The surface this nanobody covers on the IS30 family transposase of Francisella noatunensis is mostly beta strand, with a bit of helix and loop at the rim. Isoleucine, leucine and phenylalanine side chains make it greasy, and several lysines add positive charge.

Target sequence: MSERPSSANRKNLYHFEGDTIVGKDHKGAIVTMVDRASRFTILAKSIDRTANSINRILYKVSNGHKILTATFDNGKEFAKHKKLTSETGIKSILC

Starting nanobody: QVQLQESGGGLVQAGESLRLSCAASGGSISNYDMGWFRQAPGKEREFVASISWDGKEIYAMDFVKGRFTISRDNSKNTLYLQMNSLKPEDTAVYYCAAWRITDDDIVILPDAYWGQGTQVTVSS

Predicted complex (target, then binder):
């Protein structure tokens, strides 16, 4: 049995690291989101890498999956987008 | 239920090429987006490239752009990865994955269909 044990603390769940992957010829992007604790991974297609498009994706993902925070390393295009916080199912995104 | 099997891995020298194949059975890949992932020893599995069900949308990580080409042949139920100009840092187990197209374009990777992987080793 190679199942990951429950040693992952449930209090640490739902804090995601995000990244983007540009499409061929810089058309479109894939947004990746990985839970830091469980390594649970979500991919989403996006029309581009802008903060507005990432916000729309985070909103869509949060409708079906619990997300407490989402942090994007923004060496370039995410300079102002650091965190999505949800307390009551309403999403807020730092831009 | 789609089942995936990778092949084409092996030991090569830096600068050489390999072509990986991912043959599907138990169902058609025509309605699935597909991709390649890799996992080096001691590292997390990482995305390499993906291609849409119709072949029109291709995504690839910067570290492989210009060197790796993803393609698919739905009539042969097979996904490919042409790997050129291989480097020692490309050494990894390469995994094929397939996931259903959804209305919201969101993919839960643990729910994807995965192959067992094929080893690629690039010596300097």
């Amino acid at each position: 049995m190679s199942e990951r044990p429950s040693s992952a603390n449930r209090k640490n769940l739902y804090h995601f690291e995000g990244d983007t992957i540009v499409g061929k010829d810089h058309k479109g992007a894939i947004v990746t989101m990985v839970d830091r604790a469980s390594r649970f991974t979500i991919l989403a297609k996006s029309i581009d890498r802008t903060a507005n498009s990432i916000n729309r994706i985070l909103y869509k993902v949060s409708n079906g999956h619990k997300i407490l925070t989402a942090t994007f390393d923004n060496g370039k295009e995410f300079a102002k987008h650091k965190k999505l916080t949800s307390e009551t199912g309403i999403k807020s995104i730092l831009c | 239920q789609v089942q995936l099997q990778e092949s084409g891995g092996g030991l090569v020298q830096a600068g050489e090429s390999l072509r990986l194949s991912c043959a599907a059975s138990g169902g058609s890949i025509s309605n699935y987006d597909m991709g390649w992932f890799r996992q080096a020893p001691g590292k997390e599995r990482e995305f390499v490239a993906s291609i849409s069900w119709d072949g029109k949308e291709i995504y690839a990580m910067d570290f492989v752009k210009g060197r790796f080409t993803i393609s698919r042949d739905n009539s042969k139920n097979t996904l490919y990865l042409q790997m050129n100009s291989l480097k020692p840092e490309d050494t990894a187990v390469y995994y094929c994955a397939a996931w259903r197209i959804t209305d919201d374009d969101i993919v839960i990777l643990p729910d994807a269909y995965w192959g067992q992987g094929t080893q690629v080793t690039v010596s300097s």

In the starting model, the binder's CDR3 loop lies along a target strand, with D105, V107 and L109 making backbone hydrogen bonds to target K45, L43 and T41, respectively. CDR2 and the framework cover a neighboring patch around target I21 and I30. All structures and binding outcomes here are computed, not measured. Each variant is built from, and compared with, the best design so far, called the parent sequence.

For S50->G/V107->L, the model expects binding to fall. In the parent, S50 in CDR2 only grazes target I30, while V107 rests against target L43. The variant cannot be placed reliably on the target. Leucine may suit the paired strand less well than beta-branched valine, or glycine may loosen CDR2, but the two effects cannot be separated.

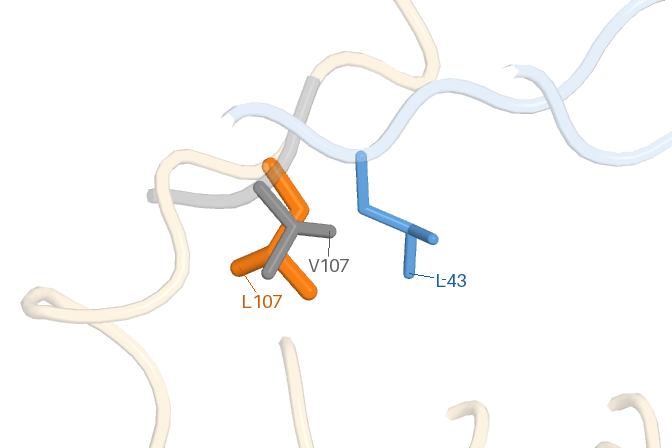
V107->L beside target L43, with the old side chain gray, the new one orange and the target blue. These views use one predicted model apiece and draw its polar contacts as dashes; some don't hold up in repeat predictions, and the text doesn't count them.

When D105->L is modeled, the complex is destabilized. Besides its backbone bond, this CDR3 aspartate lies against target K45. Leucine gives no dependable structure, but a plausible cost is the loss of a negative charge beside that lysine.

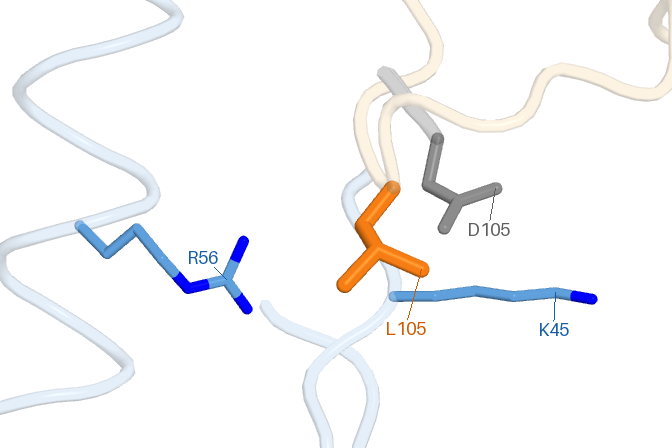
D105->L with target K45 and R56.

I58->T/I101->L yields a binder predicted to grip the target more firmly than the parent. In CDR2, threonine keeps the backbone hydrogen bond to target K24 but gives up isoleucine's packing against it. In CDR3, I101 has no steady partner, whereas leucine reaches target K45, whose long hydrocarbon stem can accommodate a greasy neighbor. That contact could explain the gain, though this variant alone cannot assign credit. Both substitutions carry forward.

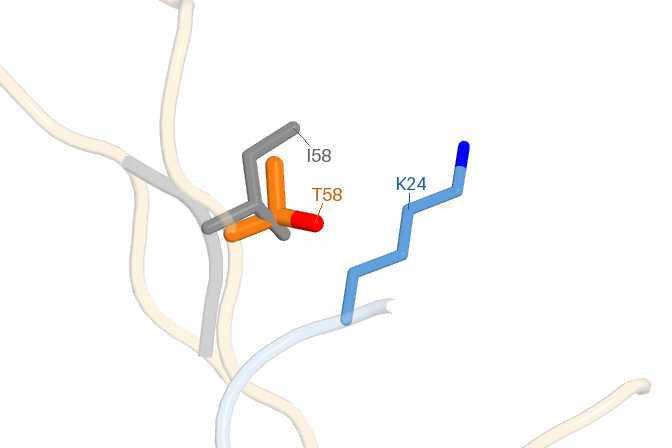
I58->T with target K24.

With P110->N, the nanobody is expected to bind more tightly. Asparagine preserves this CDR3 position's contact with target F40 and adds a hydrogen bond to the backbone of target T41, something proline's side chain cannot offer. The new bond probably helps secure the end of the paired strand, even though binder D33 loses its salt bridge to target K45. N110 joins the parent sequence.

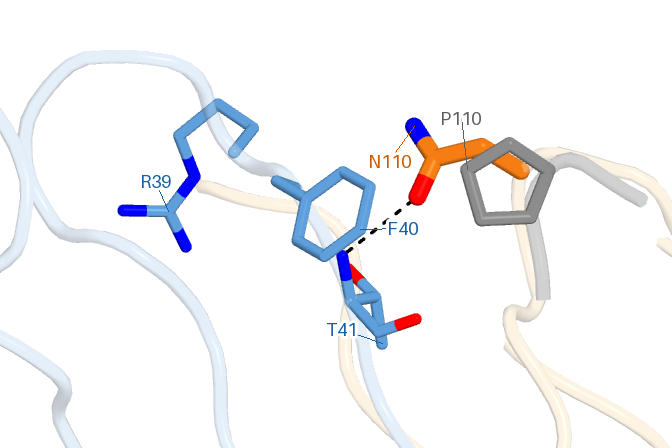
P110->N with target R39, F40 and T41.

For D105->T, the model expects binding to fall sharply. Threonine is polar and comfortable in strands, yet no convincing complex emerges. Like leucine, it removes the charge next to target K45, which suggests that polarity alone cannot replace aspartate.

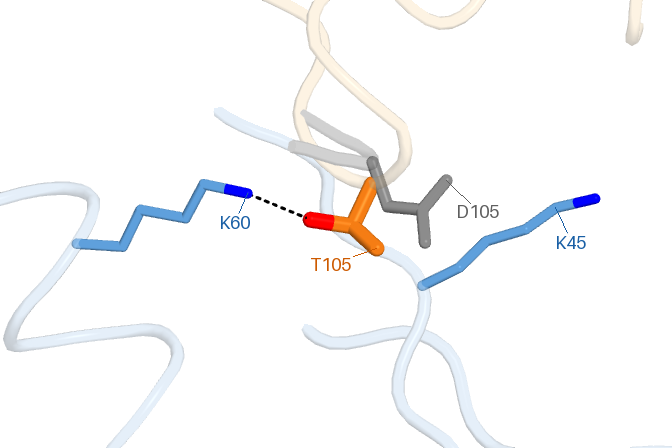
D105->T with target K45 and K60.

Modeling W99->F leaves the complex strongly destabilized. The parent's CDR3 tryptophan leans on target L43. Phenylalanine's smaller ring may fill that space or support the loop less well, although its placement is too uncertain to tell.

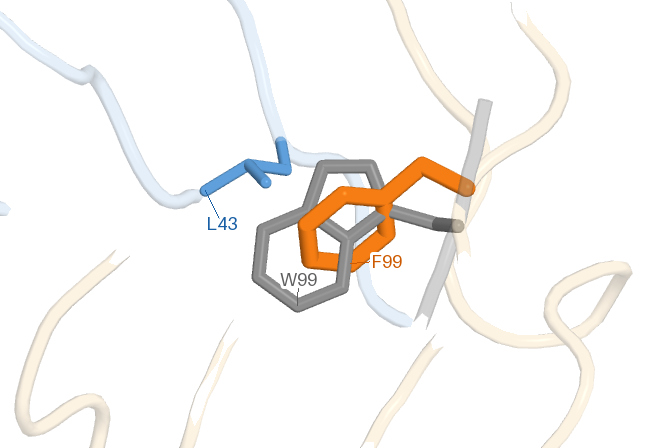
W99->F with target L43.

Y59->K yields a binder with a much weaker predicted grip. This CDR2 tyrosine lies across target G23, A29 and I30, where small and nonpolar residues make a natural seat for a flat ring. No trustworthy arrangement is found with lysine, which lacks the ring and brings positive charge to a lysine-rich surface.

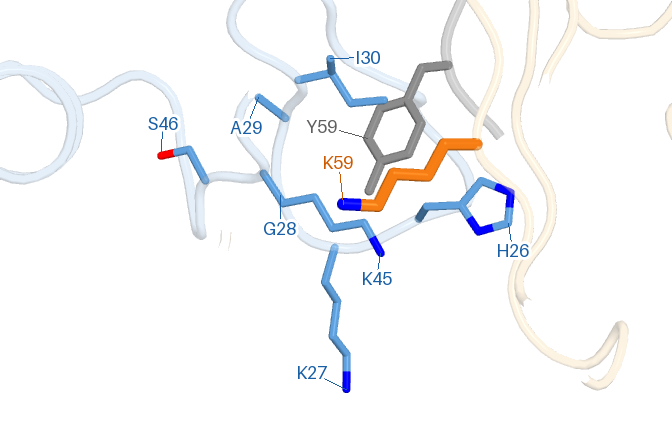
Y59->K with target residues including K27, A29, I30 and K45.

With Y59->S, computed binding is far looser. The model cannot settle on a complex, but serine is presumably too short to cover the patch at target G23, A29 and I30. Since it is neutral, a loss here does not require charge repulsion.

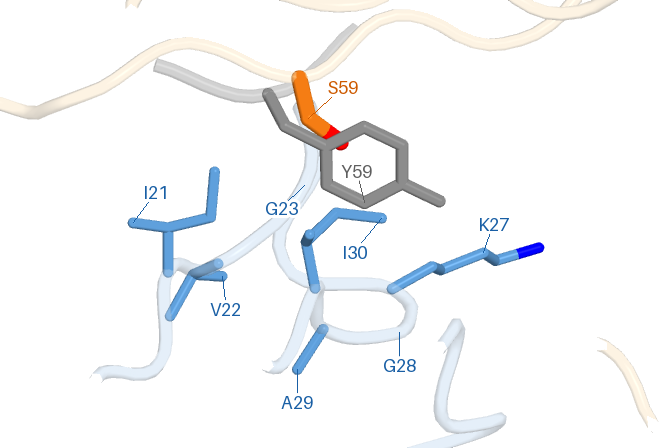
Y59->S with target residues including G23, A29 and I30.

For W99->Y/D105->E, the model expects binding to drop. Tyrosine still meets target L43, but glutamate loses aspartate's backbone bond and only brushes target A44 and K45. Elsewhere in CDR3, L101 gains contacts with target I30, L43 and A44, while N110 lets go of target F40 and T41. Keeping a ring and a negative charge is apparently not enough to hold the loop in place, though neither substitution can be blamed alone.

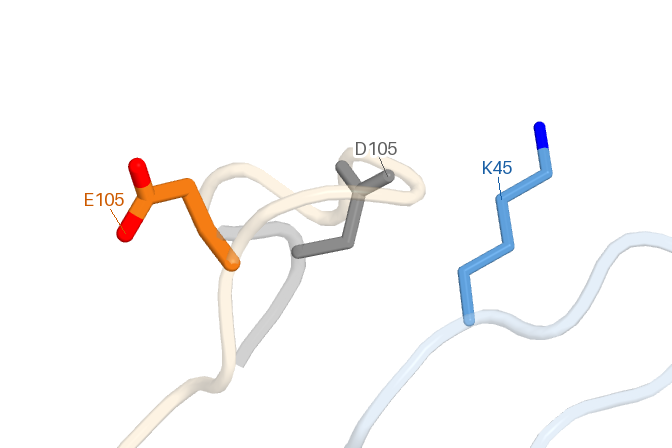
D105->E with target K45.

When Y59->R is modeled, the complex is greatly destabilized, and its geometry is left unresolved. Arginine has a flat end, but that end is charged and sits on a flexible chain, probably a poor substitute for a ring against target A29 and I30.

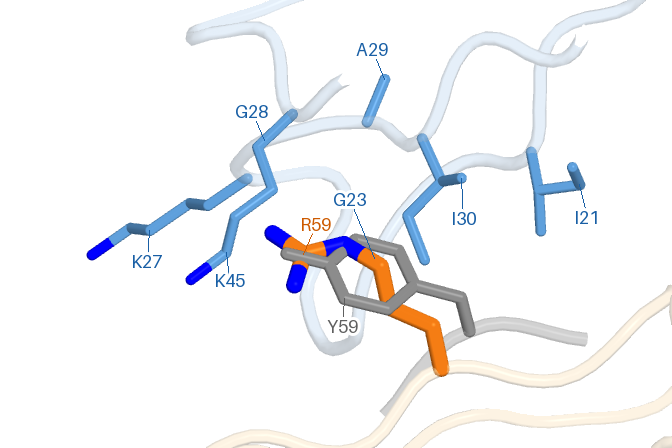
Y59->R with target residues including G23, A29, I30 and K45.

E57->Y/L101->I gives a binder predicted to hold on far less firmly. In CDR2, E57 forms a salt bridge with target K45, the same lysine that L101 touches from CDR3. Neither replacement finds a steady partner. Binder D33 regains its salt bridge to that lysine, but this seems too little to offset losing both contacts.

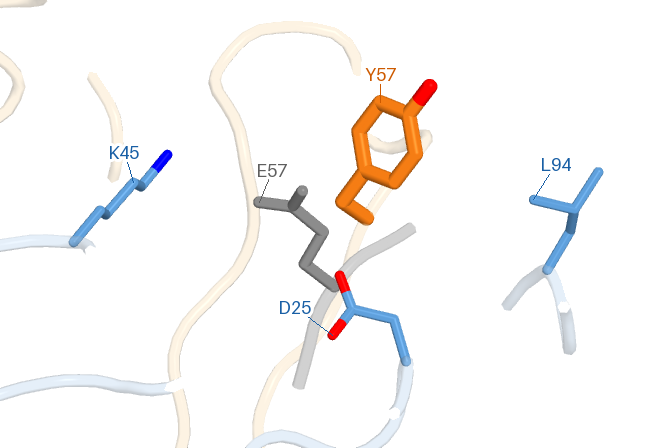
E57->Y with target D25, K45 and L94.

With the reversion T58->I, the nanobody is expected to bind about as well as the parent. Isoleucine restores packing against target K24, and the backbone bond persists with either residue. The extra packing thus appears to matter little, pointing to I101->L as the likelier source of the earlier paired gain. The parent keeps T58.

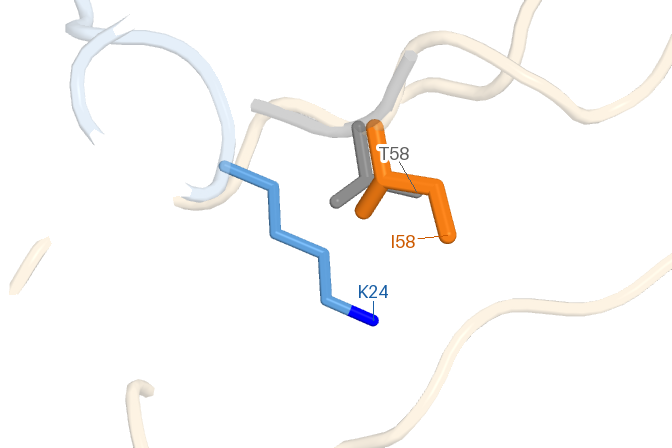
T58->I with target K24.

For Y59->N, the model expects a steep fall in binding. There is no reliable structure to inspect. Asparagine can form hydrogen bonds as tyrosine does, so what it lacks is probably the broad ring covering target G23, A29 and I30.

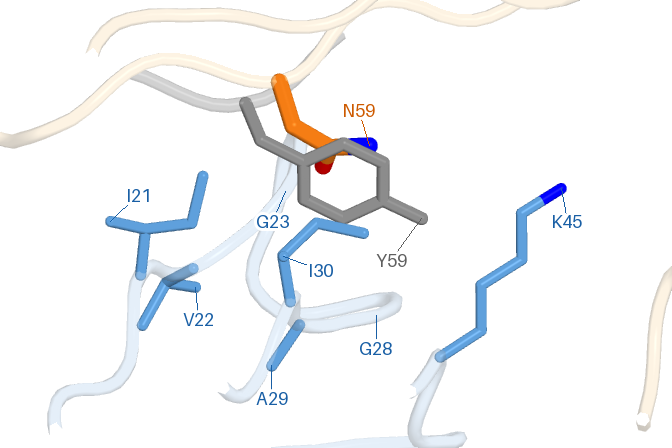
Y59->N with target residues including V22, G23, A29 and I30.

When Y59->N/I108->R is modeled, the complex is severely destabilized. Along with losing the ring, this variant puts a charge where CDR3's I108 nestles against target F40 and H65, and no clear binding mode results. Because Y59->N is already very damaging alone, we learn little about the arginine.

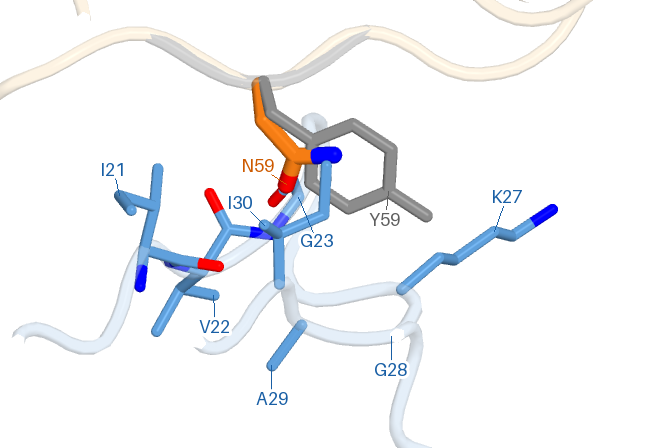
Y59->N, with the variant laid onto the earlier design's pose, near target residues including G23, A29 and I30.

T102->D yields a binder predicted to grip more firmly. Neither residue at this CDR3 position makes steady contact with the target, so contacts do not explain the gain. Extra negative charge might complement the target's lysines at a distance, or influence the loop's shape. D102 carries forward.

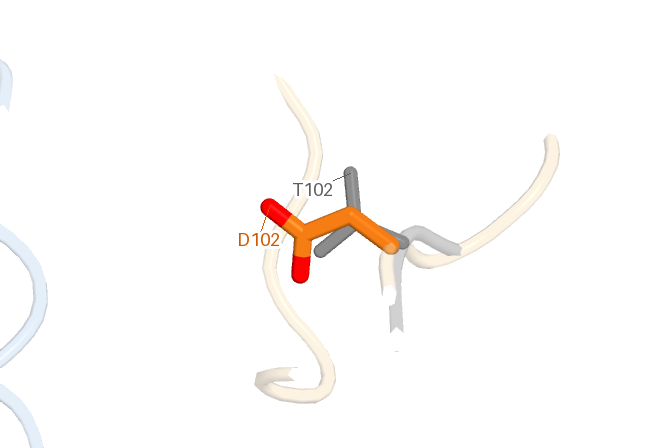
T102->D, with no target residue close enough to be drawn.

With I106->E, modeled binding is far looser. The CDR3 isoleucine sits against K60 and V61 on the target's helix. Glutamate instead touches target A44 and hydrogen-bonds to target H65, while binder D105 stops packing against target K45. The new polar contact apparently cannot repay the lost nonpolar ones, and I106 stays.

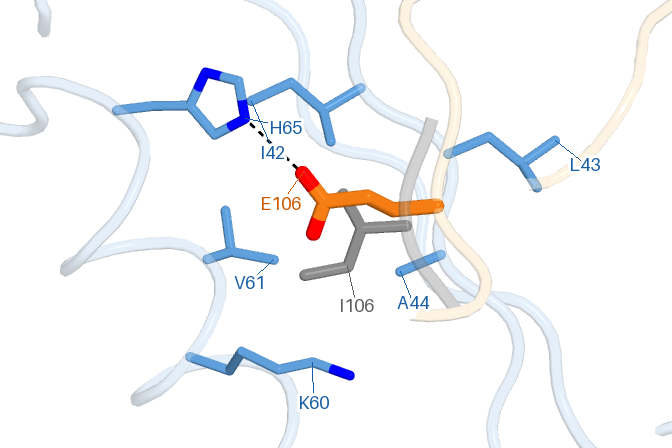
I106->E with target residues including A44, K60, V61 and H65.

The best design overall carries I58->T/I101->L/T102->D/P110->N. It is predicted to bind far better than the starting nanobody, with moderate confidence in the modeled interface.

Final sequence: QVQLQESGGGLVQAGESLRLSCAASGGSISNYDMGWFRQAPGKEREFVASISWDGKETYAMDFVKGRFTISRDNSKNTLYLQMNSLKPEDTAVYYCAAWRLDDDDIVILNDAYWGQGTQVTVSS

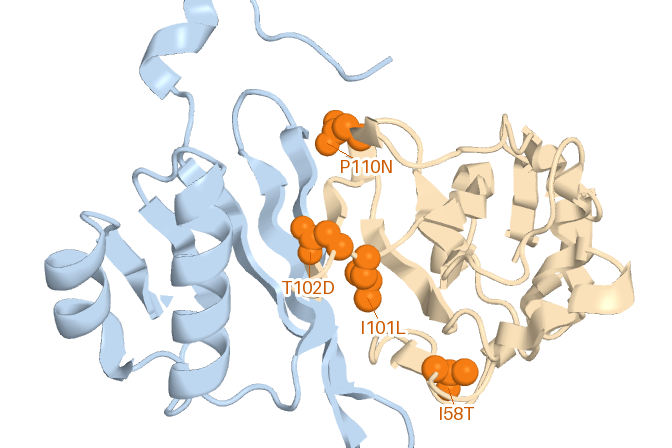
The whole final complex, with the target pale blue, the binder pale orange and side chains that differ from the start as orange spheres.

For this target, the predictions favor a CDR3 that pairs with the strand from target T41 to K45 through the backbones of binder positions 105, 107 and 109. Around that pairing they favor nonpolar side chains: binder W99, V107 and L109 against target L43, I106 against the helix, and I108 against target F40. Of these, only W99 and I106 are tested singly. Asparagine at binder position 110 adds a hydrogen bond at the strand's end.

Around target K45, the favored binder combination is glutamate at 57, leucine at 101 and aspartate at 105, and another aspartate at 102 helps without a steady contact. In CDR2, position 58 accepts threonine or isoleucine, while position 59 favors tyrosine over every replacement tried. The predictions argue against trading that ring for a small polar or positive side chain, shrinking W99 to phenylalanine, neutralizing D105, or putting an acid in place of I106.